# Side-chain recognition between a minibinder and a four-helix bundle protein

The target is a four-helix bundle protein.

Target sequence: MAVQNVKELIVYQKAYQQAMEFFGISKQFPSEETFALTSQGRRASRSVCQNLREAWAKRRYEAHFISKLTDCDGENSETDTCWDFARDCNYITDEKHLDMTNLNHEVGKMLGAMLKSPGKFLLIPAA

Starting minibinder sequence: SALEEAKKLYKELNEALKNNPEAKEGKKILKKSIKKYKKIKKKAGDDKKAKLELKRVAMALFALKQQIKRHEKKEAREKAAQ

This is the structural model for those sequences.
């Protein structure tokens, strides 16, 4: 039987890992970032997970599935930008930045693969 | 000084983000803030502290841009549902 639960997807597990990493790492950001970097990065990284769940729920409709995956890609790109700002503002080391952007790239690559070949994830029987 | 101007702009952007204005007002704030950012950046030159603060300003500008986009997407979704 193919994947029945979105939580079993490697892309979801990696997106969830990224969101938890941003949550944990952002605790060390200055408090004045509360409504700026901290809030934006936590929202964006969590939204990748949320949009994946919505895409999974909409697998009966190819256009809706693709639309939500595109939203995931956009939120993941926003998360990547937040990692860049965290490094550039000296909140994280170059080593931590590399680790997190590698994780981000893995998520982005998997999302790209799903967007290129959505049919194998849809709940619509092949003709 | 460029540093103090950058800190003031960062504070203004932070208040705007907290207030979460609608897209029209957000764009107005963003446009004015980008102009201020460019002037401060020019004034800062090689001042390392001001340059670091300007990176925080740049991040806040990015955050405001994303907030505006979310408002626009919500507005478009509501218009399409009419």
């Amino acid at each position: 039987m193919a994947v029945q639960n979105v939580k079993e997807l490697i892309v979801y597990q990696k997106a969830y890992q990224q969101a938890m990493e941003f949550f944990g790492i952002s605790k060390q950001f200055p408090s004045e970032e509360t409504f700026a970097l901290t809030s934006q990065g936590r929202r964006a990284s969590r939204s990748v997970c949320q949009n994946l769940r919505e895409a999974w729920a909409k697998r009966r409709y190819e256009a809706h599935f693709i639309s939500k995956l595109t939203d995931c890609d956009g939120e993941n790109s926003e998360t990547d930008t937040c990692w860049d700002f965290a490094r550039d503002c000296n909140y994280i080391t170059d080593e931590k930045h590399l680790d997190m952007t590698n994780l981000n790239h893995e998520v982005g690559k998997m999302l790209g693969a799903m967007l290129k070949s959505p049919g194998k994830f849809l709940l619509i029987p092949a003709a | 000084s460029a540093l103090e101007e950058a800190k003031k702009l960062y504070k203004e952007l932070n208040e705007a983000l907290k207030n979460n204005p609608e897209a029209k007002e957000g764009k107005k704030i963003l446009k004015k803030s980008i102009k201020k950012y460019k002037k401060i950046k020019k004034k800062a030159g090689d001042d390392k502290k001001a340059k670091l603060e300007l990176k925080r300003v740049a991040m806040a500008l990015f955050a405001l841009k994303q907030q505006i986009k979310r408002h626009e997407k919500k507005e478009a979704r509501e218009k399409a549902a009419q």

All structures and effects on binding described here are computed predictions rather than measurements.

## 1. Q66L

Replacing Gln66 with leucine in the binder's third helix is predicted to be severely damaging. In the starting design, this glutamine rests against the target's Glu78. With leucine, the binder can no longer be placed reliably on the target. An amide plausibly suits the neighborhood of a carboxylate better than a hydrocarbon, which can shield the charge from water without offering a hydrogen bond. The starting design remains the baseline, the best design so far.

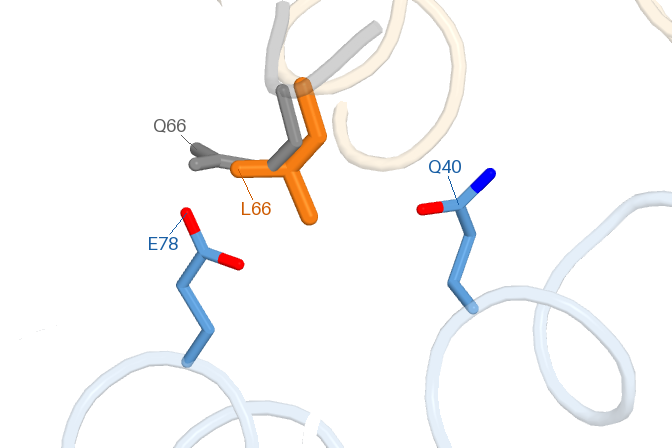
Q66L beside target Gln40 and Glu78, with the old side chain in gray, the new one in orange and target residues in blue. Dashes in these pictures mark polar contacts in a single prediction; some don't hold up in repeat predictions, and the text doesn't count them.

## 2. F62L

F62L, one turn earlier on the same helix, is expected to reduce affinity sharply. The binder's Phe62 lies against target Glu78, Thr81 and Phe85, whereas the leucine design yields no dependable model of the complex. Leucine is still hydrophobic, so the result suggests that this site needs the size or flat face of an aromatic ring. Phe62 stays.

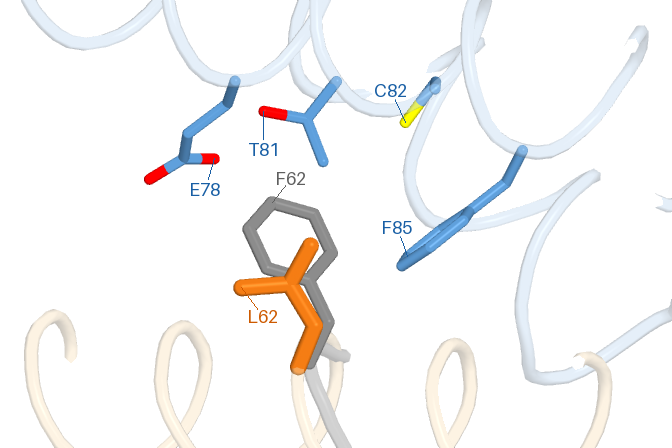
F62L with target Glu78, Thr81, Cys82 and Phe85.

## 3. Y10F

In the binder's first helix, Y10F is predicted to be advantageous. Tyr10 leans on target Glu32 and forms hydrogen bonds with that residue's backbone and with Glu33. Phenylalanine keeps the contact with Glu32 but gives up the hydrogen bonds. Elsewhere, binder Arg56 loses its salt bridge to Glu32, and binder Met59 exchanges contact with target Ala36 for Gln40.

Interface hydrogen bonds must repay the cost of taking polar groups out of water, and those of the tyrosine hydroxyl may not. The Y10F design becomes the baseline.

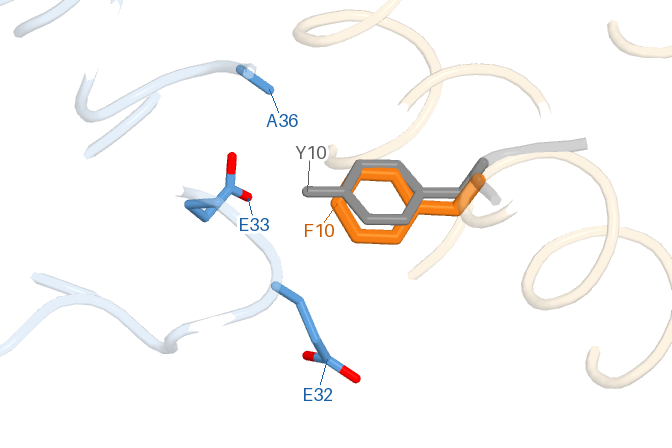
Y10F with target Glu32, Glu33 and Ala36.

## 4. R56M

The third-helix mutation R56M is expected to hurt badly. In the baseline, binder Arg56 forms a hydrogen bond with target Tyr91; with methionine, the arrangement of the complex becomes uncertain. Methionine preserves a long, flexible chain but has neither a charge nor a side-chain hydrogen-bond donor, which points to arginine's guanidinium group as the useful feature. Arg56 is retained.

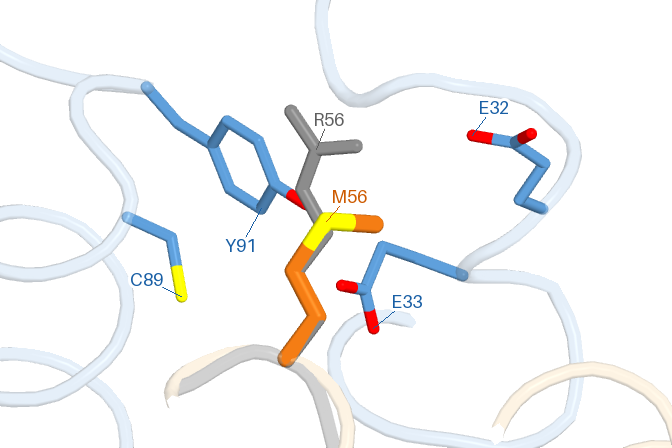
R56M superimposed on the earlier design's pose, with target Glu32, Glu33, Cys89 and Tyr91.

## 5. L52K

A large loss of affinity is predicted for L52K, also in the third helix. Binder Leu52 sits against target Cys89, while lysine only grazes Cys89 and Asn90. Binder Arg56 regains its salt bridge with target Glu32, but this does not rescue the design. Cysteine is fairly nonpolar, and leucine probably covers it better than a charged side chain that prefers water. The mutation is dropped.

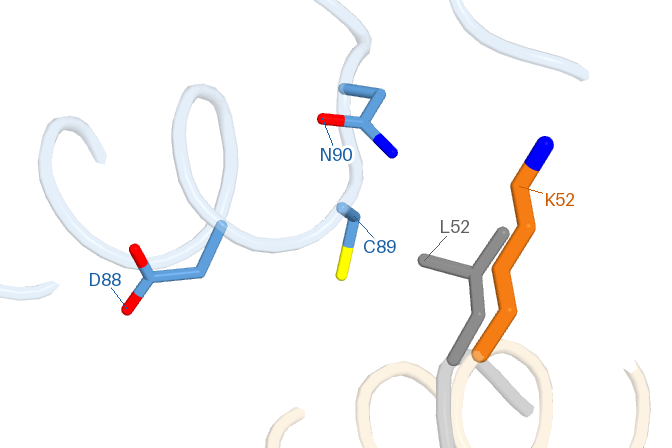
L52K with target Asp88, Cys89 and Asn90.

## 6. N14S

Shortening Asn14 to serine in the binder's first helix is expected to enhance affinity. The asparagine makes only glancing contact with target Glu32, Phe35 and Ala36, and serine likewise just brushes Glu32 and Phe35. The clearer change is one turn away, where binder Phe10 gains contact with target Glu33 and Ala36. A more compact residue at position 14 may let the ring settle against the target. The baseline now carries Y10F+N14S.

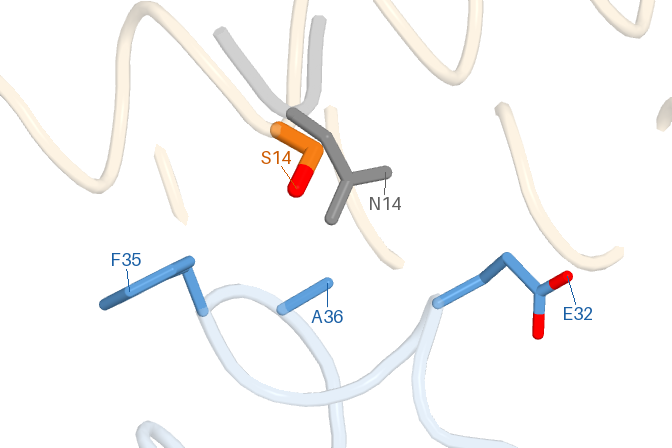
N14S with target Glu32, Phe35 and Ala36.

## 7. M59L

M59L, in the third helix, is predicted to be highly damaging. Binder Met59 reaches target Leu37, Gln40 and Phe85, but the leucine design has no trustworthy bound arrangement. The two side chains are similar in volume and both nonpolar, so shape is the likely difference: leucine is shorter and branched, and may fail to span this patch. The baseline is unchanged.

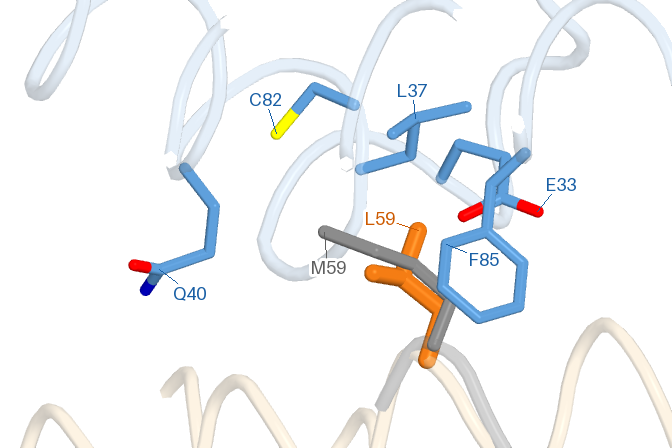
M59L with target Glu33, Leu37, Gln40, Cys82 and Phe85.

## 8. A60Q

At the adjacent binder position, A60Q is expected to reduce affinity greatly. Ala60 scarcely reaches target Ala36, whereas glutamine presses against it and forms a hydrogen bond with target Gln40. Binder Arg77 also gains a hydrogen bond to target Ser67.

The losses fall on the first helix, where binder Phe10 parts from target Glu32 and Glu33, and binder Leu17 from target Phe35. The larger side chain may act as a wedge, making its own contacts at the expense of more valuable ones. Ala60 is kept.

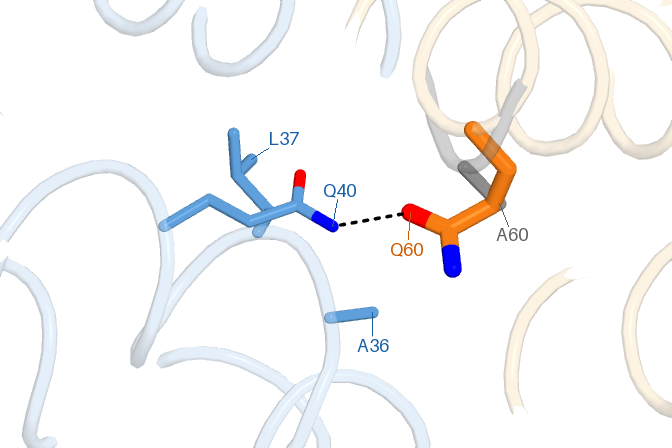
A60Q with target Ala36, Leu37 and Gln40.

## 9. R70D

Reversing a third-helix charge with R70D is expected to hurt considerably. Binder Arg70 lies against target Arg43 despite their like charges, and it also forms a hydrogen bond with target Gln40 and a salt bridge with Glu78. Aspartate pairs with Arg43 but forfeits those other interactions, and the salt bridge from binder Lys73 to target Asp71 disappears too. Relieving a local repulsion appears to be worth less than the polar network that the long arginine supports. Arg70 remains.

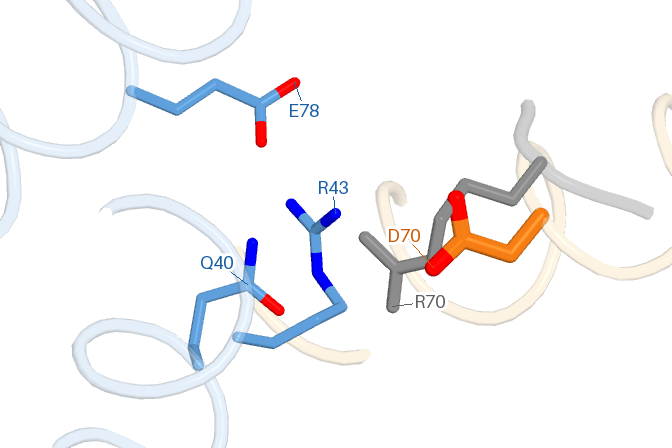
R70D with target Gln40, Arg43 and Glu78.

## 10. F10L

F10L, in the first helix, is predicted to be strongly damaging. Binder Phe10 covers target Glu32, Glu33 and Ala36, of which leucine retains only Glu32. In addition, binder Arg56 loses its salt bridge to Glu33, and binder Ala58 loses contact with target Phe85. Together with Y10F, this suggests that position 10 benefits from a broad ring and that hydrophobicity alone is insufficient. The baseline keeps Phe10.

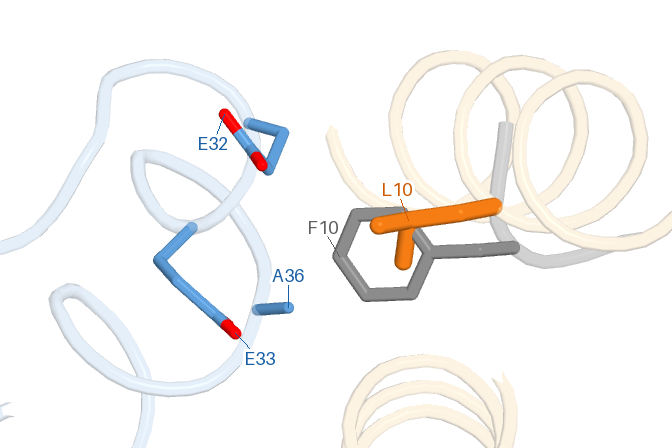
F10L with target Glu32, Glu33 and Ala36.

## 11. M59Q

Affinity is expected to fall steeply with M59Q in the third helix. Like methionine, glutamine contacts target Leu37 and Phe85, and it adds hydrogen bonds to the Leu37 backbone and to target Gln40. Binder Phe62 gains contact with Gln40, while binder Ala58 separates from Phe85. The likely difficulty is that an amide gives up water to enter a largely nonpolar patch, a cost the new hydrogen bonds may not cover. The mutation is not carried forward.

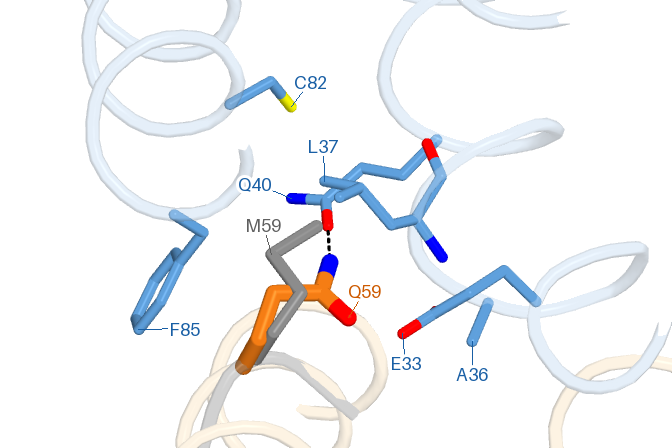
M59Q with target Glu33, Ala36, Leu37, Gln40, Cys82 and Phe85.

## 12. R56E

The charge reversal R56E in the third helix is predicted to be very damaging. In the current baseline, binder Arg56 makes a salt bridge with target Glu33 and a hydrogen bond with Tyr91. No reliable complex emerges with glutamate, which would presumably be repelled by target Glu32 and Glu33. As with R56M, the result is consistent with a need for a positively charged hydrogen-bond donor. Arg56 stays.

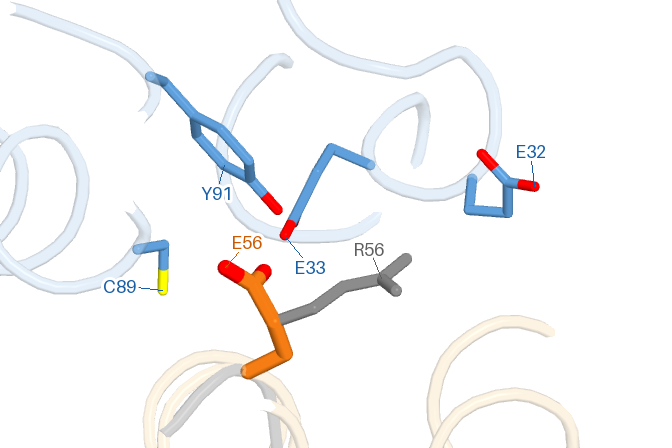
R56E superimposed on the earlier design's pose, with target Glu32, Glu33, Cys89 and Tyr91.

## 13. F62S

Placing serine at binder position 62 is expected to reduce affinity substantially. Phe62 rests on target Glu78 and Thr81, while serine contacts Phe85 instead. Binder Met59 gains contact with target Ala36, but binder Phe10 and Ala58 lose theirs with target Glu33 and Phe85, respectively. A small polar residue apparently cannot replace the ring's surface, just as leucine cannot. Phe62 is retained.

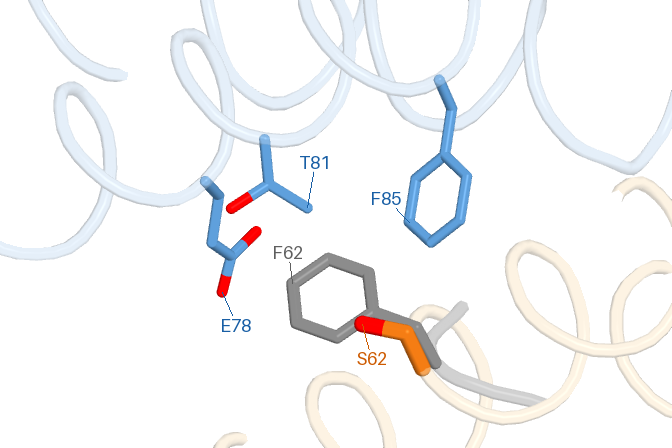
F62S with target Glu78, Thr81 and Phe85.

## 14. L17M

L17M, in the first helix, is expected to hurt markedly. Both leucine and methionine lie against target Phe35 and Ala36, so the contacts do not explain the result. The greater cost of immobilizing a flexible methionine is one possibility. The binder keeps Leu17.

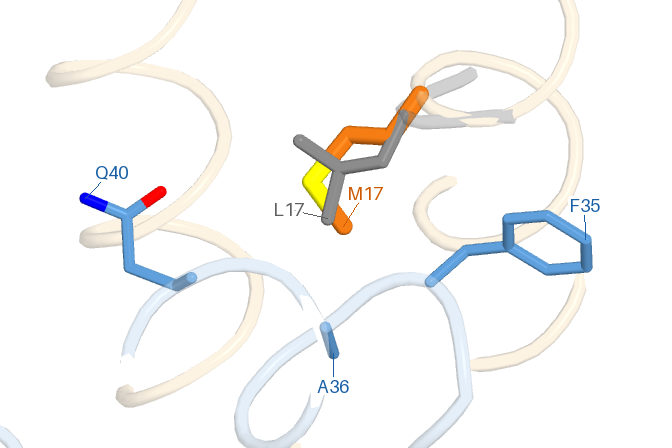
L17M with target Phe35, Ala36 and Gln40.

## 15. M59F

In the third helix, M59F is expected to help. Phenylalanine preserves methionine's contacts with target Leu37, Gln40 and Phe85 and extends them to Ala36 and Cys82. A large, rigid, nonpolar side chain seems to fill this patch more completely. That reading also fits the other variants, since leucine has less reach and glutamine is polar. The baseline becomes Y10F+N14S+M59F.

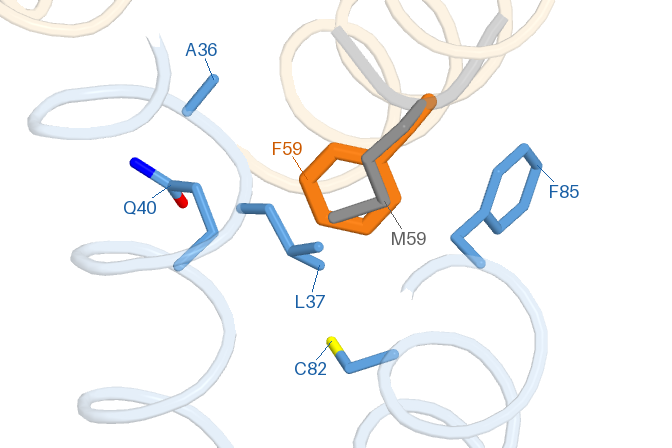
M59F with target Ala36, Leu37, Gln40, Cys82 and Phe85.

## 16. F62W

Enlarging the binder's Phe62 to tryptophan is predicted to be tolerated, with little change in affinity. The indole meets the same target residues, Glu78 and Thr81, while binder Arg70 loses its hydrogen bond to target Gln40. Set beside leucine and serine, tryptophan supports the inference that this site prefers an aromatic residue, although extra bulk brings no evident gain. The baseline keeps Phe62.

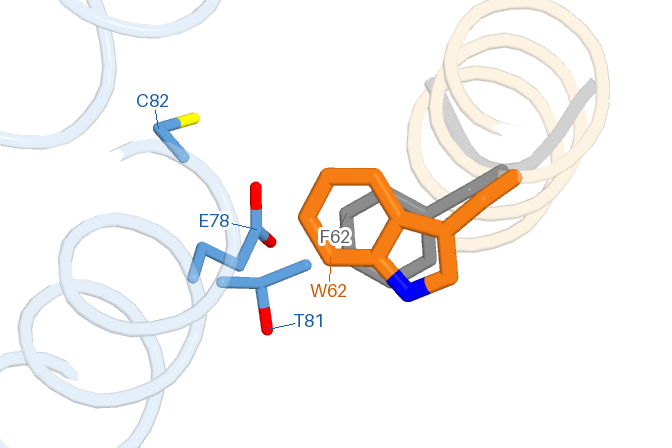
F62W with target Glu78, Thr81 and Cys82.

## 17. S14T

S14T, in the first helix, is expected to leave affinity about the same. Serine and threonine both only skim target Glu32, Phe35 and Ala36, though binder Phe10 loses contact with target Glu33 in the threonine design. The position appears to accept either short hydroxyl side chain. Ser14 stays.

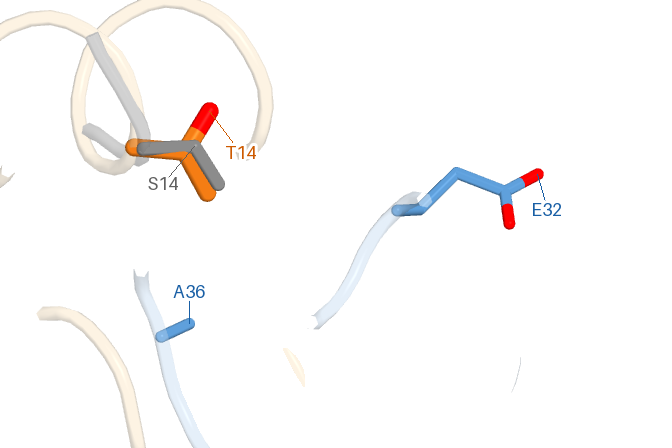
S14T with target Glu32 and Ala36.

## The final design

The best design overall is Y10F+N14S+M59F. It is predicted to be far more favorable than the starting design, and its interface is modelled with confidence.

Final sequence: SALEEAKKLFKELSEALKNNPEAKEGKKILKKSIKKYKKIKKKAGDDKKAKLELKRVAFALFALKQQIKRHEKKEAREKAAQ

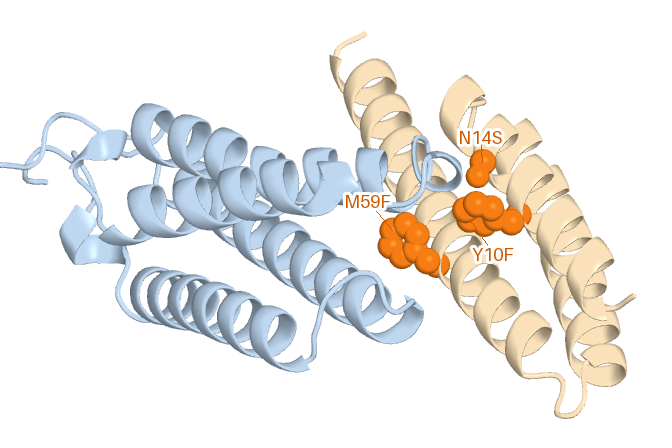
The whole final complex, with the target in pale blue, the binder in pale orange and the side chains that differ from the start as orange spheres.

## What this target wants from a binder

The predictions favor an interface built around aromatic side chains on the binder's first and third helices. Phe10 covers target Glu32, Glu33 and Ala36, and is preferred to tyrosine or leucine. Phe59 spans target Ala36, Leu37, Gln40, Cys82 and Phe85. Position 62 takes phenylalanine or tryptophan against target Glu78 and Thr81. Around these rings, leucine is favored at binder position 17, facing target Phe35 and Ala36, and at position 52, facing target Cys89.

The favored polar contacts come from long side chains. Binder Arg56 engages target Glu33 and Tyr91, binder Gln66 rests on target Glu78, and binder Arg70 links target Gln40 and Glu78. Binder Lys73 also pairs with target Asp71, although no mutation tests it directly. Small residues are preferred beside the main contacts: serine or threonine at binder position 14 and alanine at 60.

The predictions disfavor replacing the rings with smaller side chains, removing the positive charge at binder position 56 or reversing it at 56 or 70. They also disfavor methionine at 17, lysine at 52, leucine at 66 and glutamine at 59 or 60. On this surface, a new hydrogen bond or salt bridge is not expected to help when it comes at the expense of nonpolar packing or an existing polar network.